# A nanobody against a DDE-type integrase/transposase/recombinase

The target is a DDE-type integrase/transposase/recombinase from Bacillota, possibly a single domain of the protein. The site combines strands bearing aromatic and aliphatic side chains with loops rich in polar and charged residues.

Target sequence: MNEKWVTDVTEFKYNTTVNNIKKLYLSAILDLCDRRSVAYIISDHNNNQLVFDTFDAALKSNPDAHPIFHSDLGFQYTSALFHQKLVDAGMTQSMSRVPHCVDNRPME

Starting nanobody sequence: EVQLVESGGGLVQAGGSLRLSCVASGITLDDGFHAWYRQPPGNERDWVATIFEKEELYADSVKGRFTVSRDNAKNTLYLQMNSLEPEDTATYYCWDVRYYIWGQGTLVTVSS

Folding the sequences together gives this model.
């Protein structure tokens, strides 16, 4: 528990009216040991703040956790600000080219 | 152990209706984020519907025909499927964001 965390953002596309496509984003951090979401946030915007807020929520509920933190190469995870948040929390960043689920499919 | 168990699938003629159930054990369903997915034979899993808080979202292919709902007293998520078409043939799965788990699925076959 709290040894390796994996994160991703899932996009849900839906129509609110005829030809008016909207998007909803689910950002989640998963603990690979027990396969439970450590934190998740739902937002209308897929930006750096979504990922930062999800990470902050995970720290708030697990203040003593120092996992290896794994993501894909998404722009939010490669940012210098996100890297600094991981370093400040005493975590090791891990990234891979394996793409996350896109287009309405959650991380597996 | 946290489990999701889907039921209510079967063989139905086009134009018919089915109601799928997903009973959760080891967790309590609440106003969280829950979804239905389906996997047509030989294809990848596709999103069908989501319920979170008071919002219901539907894939375009099912909008107007399917309704997702939740009964917290029975710890059960439902998918009401009306006006079924052969293209709706798939194994249907429910999903919970907190545990990133899938049920074993329930097969729906729609014959023409």
């Amino acid at each position: 528990m709290n040894e390796k965390w994996v994160t991703d953002v899932t996009e849900f596309k839906y129509n609110t009216t005829v030809n008016n496509i909207k998007k909803l984003y689910l950002s989640a951090i998963l603990d690979l040991c027990d396969r439970r979401s450590v934190a998740y946030i739902i937002s209308d915007h897929n930006n750096n703040q979504l990922v930062f807020d999800t990470f902050d929520a995970a720290l708030k509920s697990n203040p003593d956790a120092h996992p290896i933190f794994h993501s894909d190469l998404g722009f939010q995870y490669t940012s210098a600000l996100f890297h600094q948040k991981l370093v400040d929390a005493g975590m090791t960043q891990s990234m891979s080219r394996v793409p996350h689920c896109v287009d309405n499919r959650p991380m597996e | 152990e946290v489990q999701l168990v889907e039921s209510g699938g079967g063989l139905v003629q086009a134009g018919g209706s089915l109601r799928l159930s997903c009973v959760a054990s080891g967790i309590t369903l609440d106003d969280g984020f829950h979804a239905w997915y389906r996997q047509p034979p030989g294809n990848e899993r596709d999103w069908v519907a989501t319920i979170f808080e008071k919002e219901e979202l539907y894939a375009d292919s099912v909008k107007g025909r399917f309704t997702v709902s939740r009964d917290n007293a029975k710890n059960t998520l439902y998918l009401q499927m009306n006006s079924l078409e052969p293209e709706d043939t798939a194994t249907y799965y429910c999903w919970d964001v907190r545990y990133y788990i899938w049920g074993q699925g329930t097969l729906v076959t729609v014959s023409s």

Every structure and outcome here is a computational prediction, not a laboratory measurement. Each step makes replacements in the nanobody and is compared with the parent sequence, the best design up to that point.

## 1. Val97Tyr and Tyr100Ala

In CDR3, Val97 rests against target Leu26 and Tyr40, and its backbone hydrogen-bonds to target Ser37. Tyr100 covers target Ala28, Leu30 and Met107. The variant is predicted to reduce binding greatly. It has no reliable placement on the target, and the two effects cannot be separated.

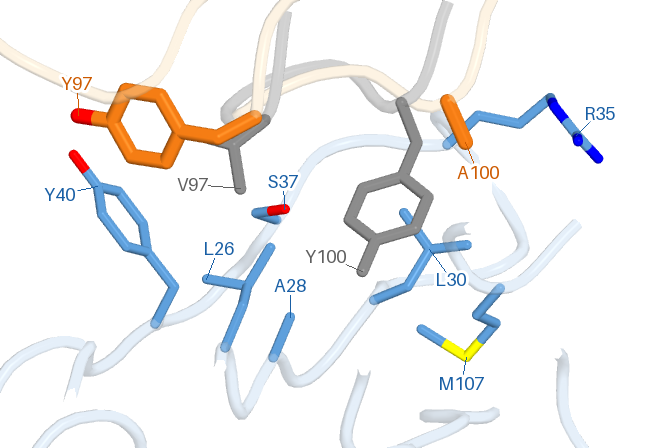
Val97Tyr and Tyr100Ala are laid onto the parent pose, with old side chains gray, new ones orange, and target residues including Leu26, Leu30 and Tyr40 blue. In every panel, a dashed line is a polar contact in that particular model; the description keeps to bonds found in a majority of the models.

## 2. Val97Ala

This replacement shortens the side chain facing target Leu26 and Tyr40. Its predicted effect is to weaken binding sharply. No dependable pose emerges, which suggests that valine's nonpolar contacts matter in this particular sequence.

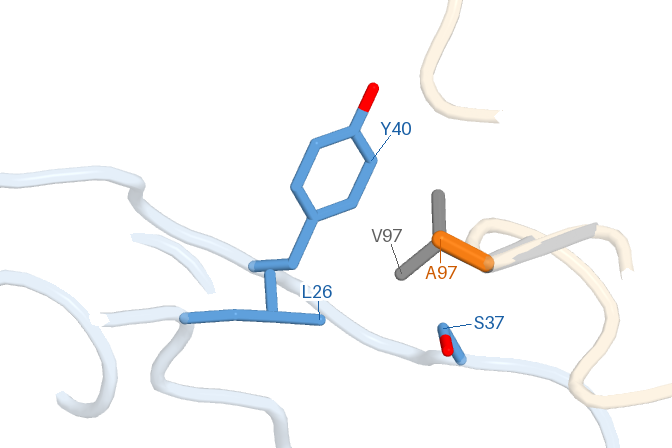
Val97Ala is laid onto the parent pose beside target Leu26, Ser37 and Tyr40.

## 3. Leu57Lys, Val97Thr, Arg98Gly and Tyr99Ala

Leu57 in CDR2 contacts target Tyr14 and Leu24. Next to Val97, Arg98 pairs its backbone with that of target Ser37, and Tyr99 lies against target Arg36. In this variant the modelled interaction is much weakened. Its geometry is uncertain, but lost nonpolar surface and a more flexible loop may both contribute.

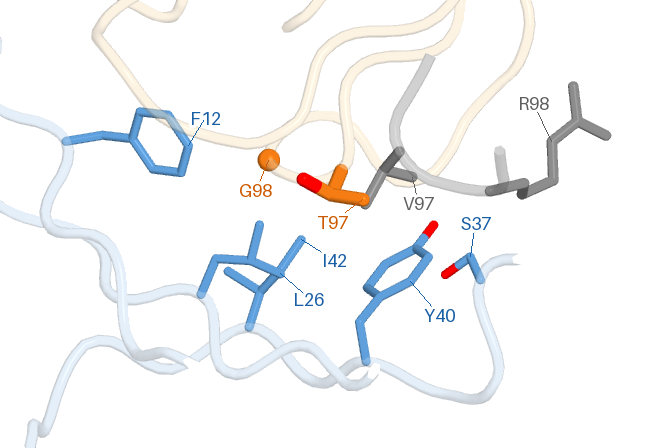
Val97Thr and Arg98Gly appear with target Leu26, Ser37 and Tyr40.

## 4. Tyr100Ser

Serine replaces the ring covering target Ala28, Leu30 and Met107. Of the two designs, the better predicted binder is the parent sequence. The variant finds no clear placement, and serine is probably too short to span this patch.

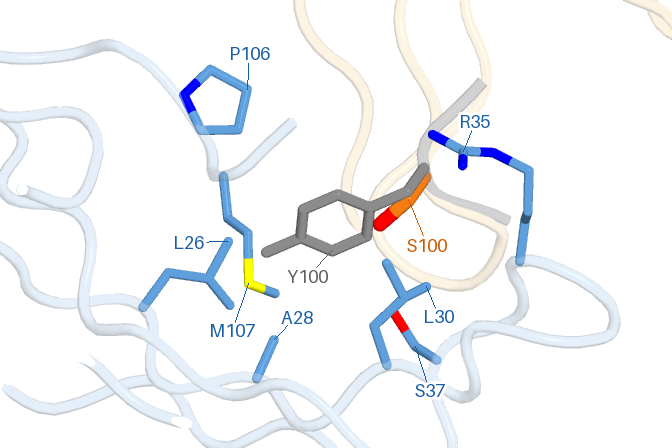
Tyr100Ser is superposed on the parent pose near target Ala28, Leu30 and Met107.

## 5. Tyr99Asn and Tyr100Phe

Tyr99 gives up its ring against target Arg36, while Tyr100, over target Leu30, gives up only its hydroxyl. Once these replacements are made, the predicted interaction is severely undermined. No trustworthy contacts are available to apportion the loss.

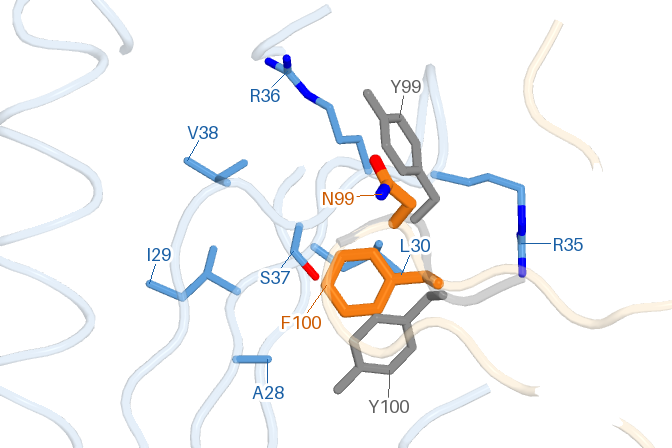
Tyr99Asn and Tyr100Phe are laid onto the parent pose near target Leu30 and Arg36.

## 6. Phe33Arg, Leu57Phe, Tyr58Glu and Tyr99Leu

Phe33 in CDR1 sits among target Phe12, Leu26 and Ile42. Leu57 contacts target Tyr14, which Tyr58 only grazes, and Tyr99 meets target Arg36. The outcome is a large loss of predicted binding, with no settled pose. A charge in the hydrophobic cluster is one plausible cause among several.

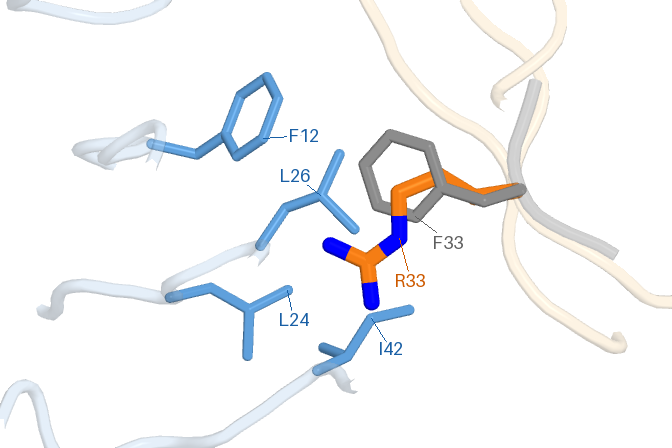
Phe33Arg is superposed on the parent pose among target Phe12, Leu24, Leu26 and Ile42.

## 7. His34Leu, Val97Ala, Arg98Glu and Tyr100Phe

His34 in CDR1 makes no consistent contact, whereas Val97 and Arg98 hold target Ser37 and Tyr100 covers target Leu30. The variant greatly reduces predicted binding and cannot be placed reliably. Val97Ala, costly alone in this parent sequence, may be explanation enough.

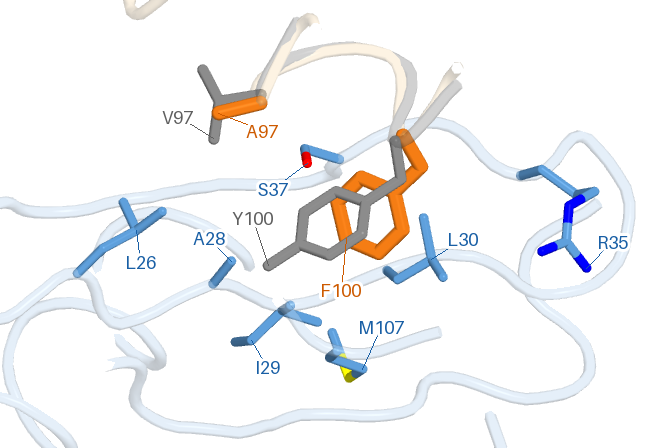
Val97Ala and Tyr100Phe are laid onto the parent pose near target Leu26, Leu30 and Ser37.

## 8. Leu57Trp and Tyr100Arg

Leu57, against target Tyr14 and Leu24, grows bulkier, and Tyr100, against target Leu30 and Met107, becomes cationic. The expected effect is to weaken binding. The pose is unresolved; tryptophan may crowd its site, but neither replacement is tested alone.

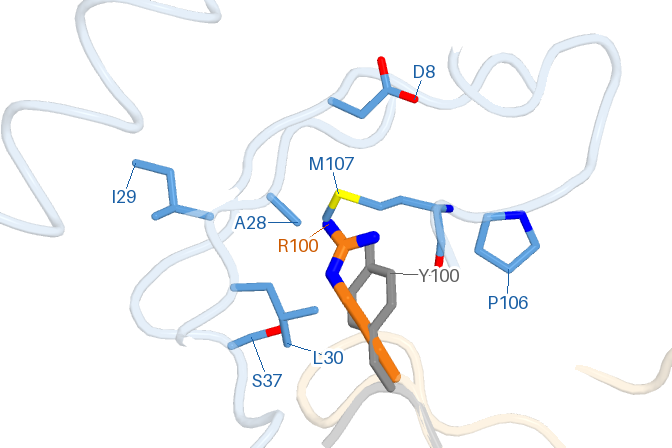
Tyr100Arg is superposed on the parent pose near target Asp8, Leu30 and Met107.

## 9. Thr50Ser, Leu57Ile, Tyr99Ala and Tyr100Val

Thr50 in CDR2 brushes target Phe12, Leu57 meets target Tyr14 and Leu24, and the tyrosines cover target Arg36 and the Leu30 patch. In this variant the computed interaction is weakened. No firm pose results, and removal of both rings is a possible reason.

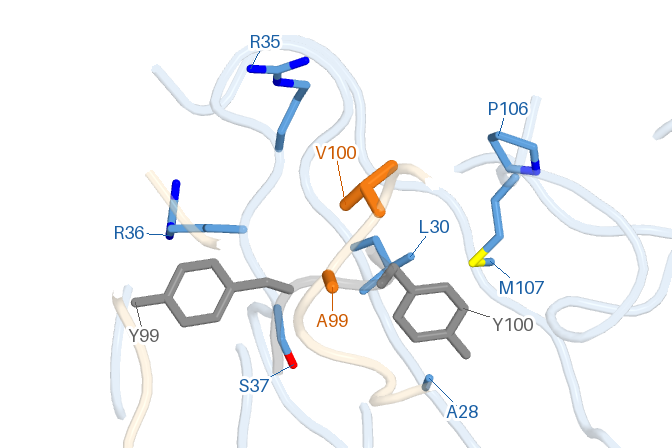
Tyr99Ala and Tyr100Val appear with target Leu30, Arg36 and Met107.

## 10. Tyr99Glu

An acidic side chain replaces the ring lying on target Arg36. Of the two designs, the parent sequence is by far the better predicted binder. The variant lacks a dependable pose, suggesting that opposite charge cannot substitute for an aromatic face against this arginine.

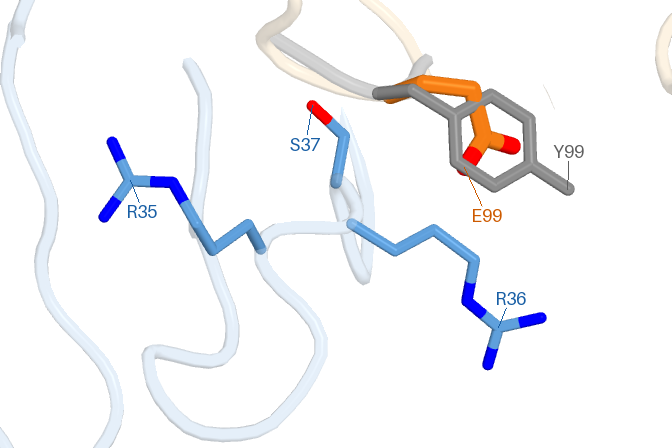
Tyr99Glu is laid onto the parent pose beside target Arg35, Arg36 and Ser37.

## 11. Arg98Phe

Arg98 engages target Ser37 through its backbone. Once phenylalanine is introduced, predicted binding is roughly preserved, and the parent sequence is retained. The nanobody sits differently, with Phe98 against target Leu30 and Cys101, so new nonpolar contact may offset losing the original arrangement.

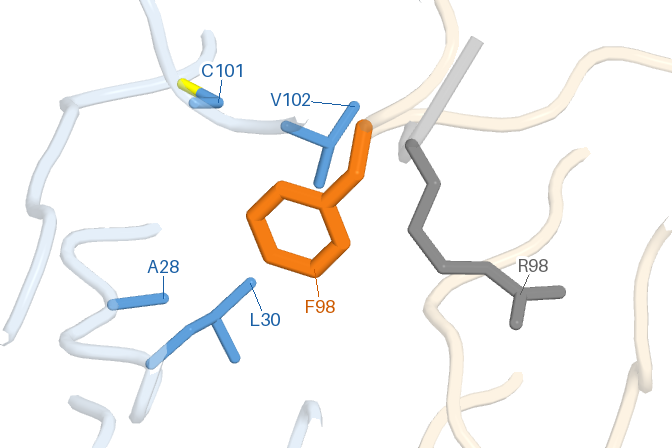
Arg98Phe appears near target Leu30 and Cys101, with the parent laid onto the new pose.

## 12. Tyr58Asn

Tyr58 only skims target Tyr14. The outcome is no real change in predicted binding, and the replacement is not kept. Asn58 lightly touches target Lys13 and Tyr14, consistent with a peripheral position.

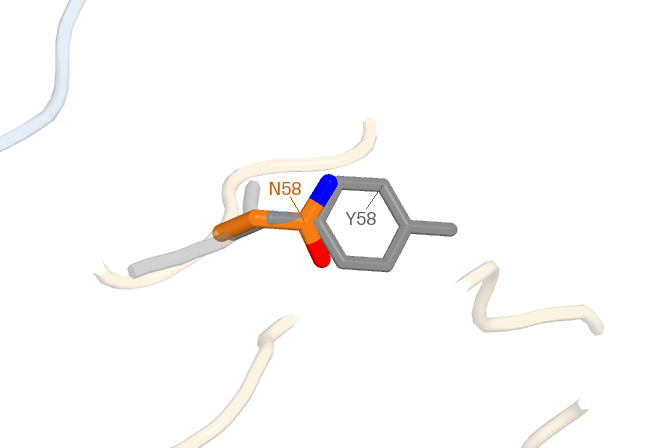
Tyr58Asn is shown with no target residue near enough to draw.

## 13. Phe52Trp and Tyr100Ser

Phe52 in CDR2 leans on target Ile42, and Tyr100 covers the target's Leu30 patch. The variant is predicted to reduce binding. Its placement is uncertain, and the larger ring apparently fails to compensate for Tyr100Ser.

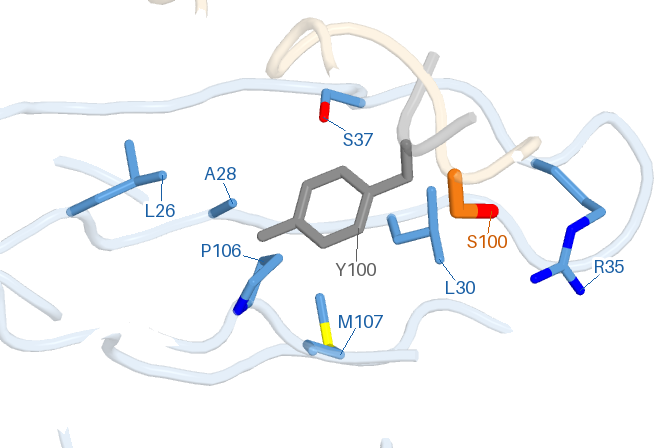
Tyr100Ser is laid onto the parent pose near target Ala28, Leu30 and Met107.

## 14. Leu57Ile

This replacement moves a methyl branch in the side chain touching target Tyr14 and Leu24. Its predicted effect is to strengthen binding, and the variant becomes the parent sequence. Ile57 touches the same residues, so the contacts do not explain the gain, though branching nearer the backbone may improve the fit.

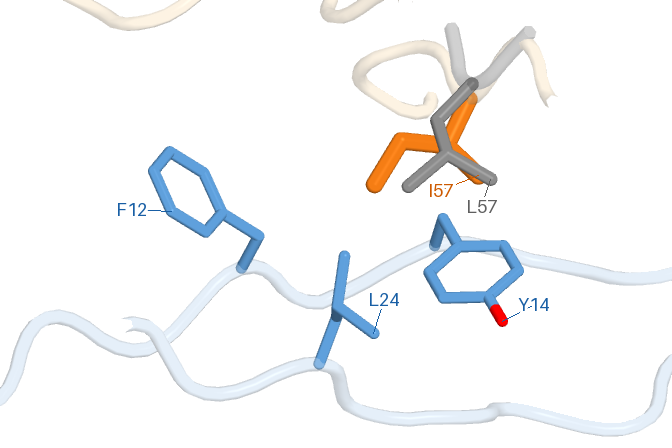
Leu57Ile appears with target Phe12, Tyr14 and Leu24.

## 15. Phe52Asn, Tyr58Asn, Val97Leu and Tyr100Asn

In the new parent sequence, Phe52 contacts target Leu24 and Ile42, Tyr58 grazes target Tyr14, and Val97 meets target Leu26, Ser37 and Tyr40. Tyr100 covers target Ala28 and Leu30, its backbone bonded to target Arg35. In the variant the modelled interaction is weakened, and the replacements are dropped.

The nanobody shifts, bringing Asn52 to target Tyr40 and Leu97 to target Leu26, Ala28 and Leu30, while Asn58 and Asn100 find no lasting partner. New contacts, including a salt bridge from framework Asp46 to target Lys13, apparently cannot repay those lost with target Tyr14, Asn15 and Ser37.

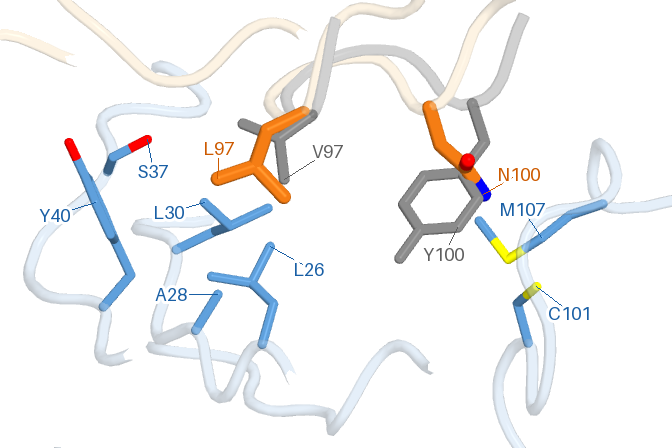
Val97Leu and Tyr100Asn appear near target Leu26, Ala28 and Leu30, with the parent laid onto the new pose.

## 16. Thr50Ser, Glu55Arg, Val97Ala and Arg98Ser

Thr50 brushes target Phe12, and Glu55 in CDR2 has no regular partner. Val97 and Arg98 hold target Ser37 through their backbones, with valine also against target Leu26 and Tyr40. Of the two designs, the better predicted binder is the variant, which becomes the parent sequence.

Arg55 forms a salt bridge with target Asp44 and a hydrogen bond to target Tyr14. Ser50 stays marginal, and the backbone bonds to target Ser37 survive. Ala97 loses target Leu26 but keeps Tyr40, which the nanobody's Phe33 now also engages through packing and a backbone hydrogen bond. These gains may explain why Val97Ala is tolerated here, although no replacement is isolated.

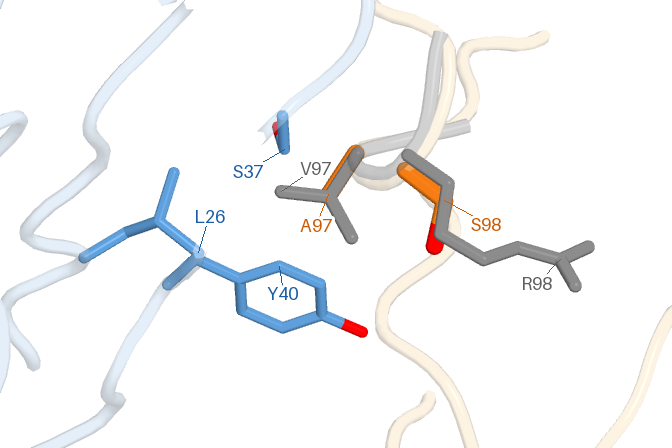
Val97Ala and Arg98Ser appear with target Leu26, Ser37 and Tyr40.

## 17. Tyr58Leu and Tyr100Arg

Tyr58 skims target Lys13, Tyr14 and Asn15, while Tyr100 covers target Ala28, Leu30 and Met107. Once both are replaced, the predicted interaction is strengthened, and the pair is kept.

Arg100 forms a salt bridge with target Asp8, lies along target Leu30, Arg36 and Ser37, and hydrogen-bonds to that serine and the backbone of target Met107. Leu58 stays peripheral, and the nanobody's Trp102 loses contact with target Pro106. Arginine probably suits the site because its long stem covers nonpolar surface while its tip reaches polar partners. It is never tested alone, however, and the loss in step 8 may reflect Trp57 or the different parent sequence.

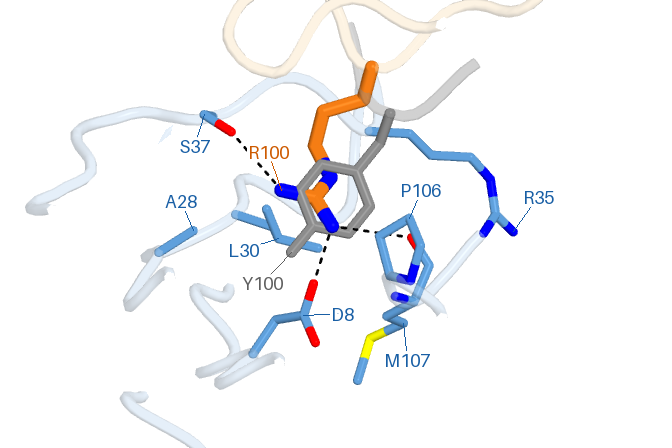
Tyr100Arg appears with target Asp8, Leu30, Ser37 and Met107.

## What the predictions favor

The best design comes from step 17 and carries Thr50Ser, Glu55Arg, Leu57Ile, Tyr58Leu, Val97Ala, Arg98Ser and Tyr100Arg. It is predicted to bind far better than the start, with moderate confidence in its interface.

Final nanobody sequence: EVQLVESGGGLVQAGGSLRLSCVASGITLDDGFHAWYRQPPGNERDWVASIFEKREILADSVKGRFTVSRDNAKNTLYLQMNSLEPEDTATYYCWDASYRIWGQGTLVTVSS

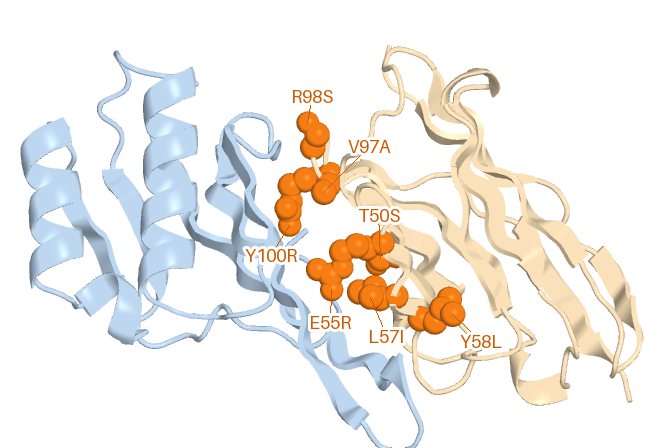
The final complex shows the target in pale blue, the nanobody in pale orange and the replaced side chains as orange spheres.

The predictions favor a hydrophobic centre, with aromatic Phe33, Trp47, Phe52 and Trp95 covering target Phe12, Leu26 and Ile42, and isoleucine at 57 against target Tyr14 and Leu24. Around it, they favor tyrosine at 99 against target Arg36 and designs with arginines at 55 and 100, reaching target Asp44 and Asp8. The framework adds polar contacts, from Asp60 and Lys63 to target Asn15 and from Glu44 to target Arg105.

Nanobody positions 97 and 98 hold target Ser37 through their backbones and can be small in the right company, while 50 and 58 appear tolerant. The predictions argue against trimming 97 alone, shortening 100 or removing the ring at 99. Less certainly, because they occur only in combinations, charge at 33 and bulky or charged side chains at 57 are also disfavored.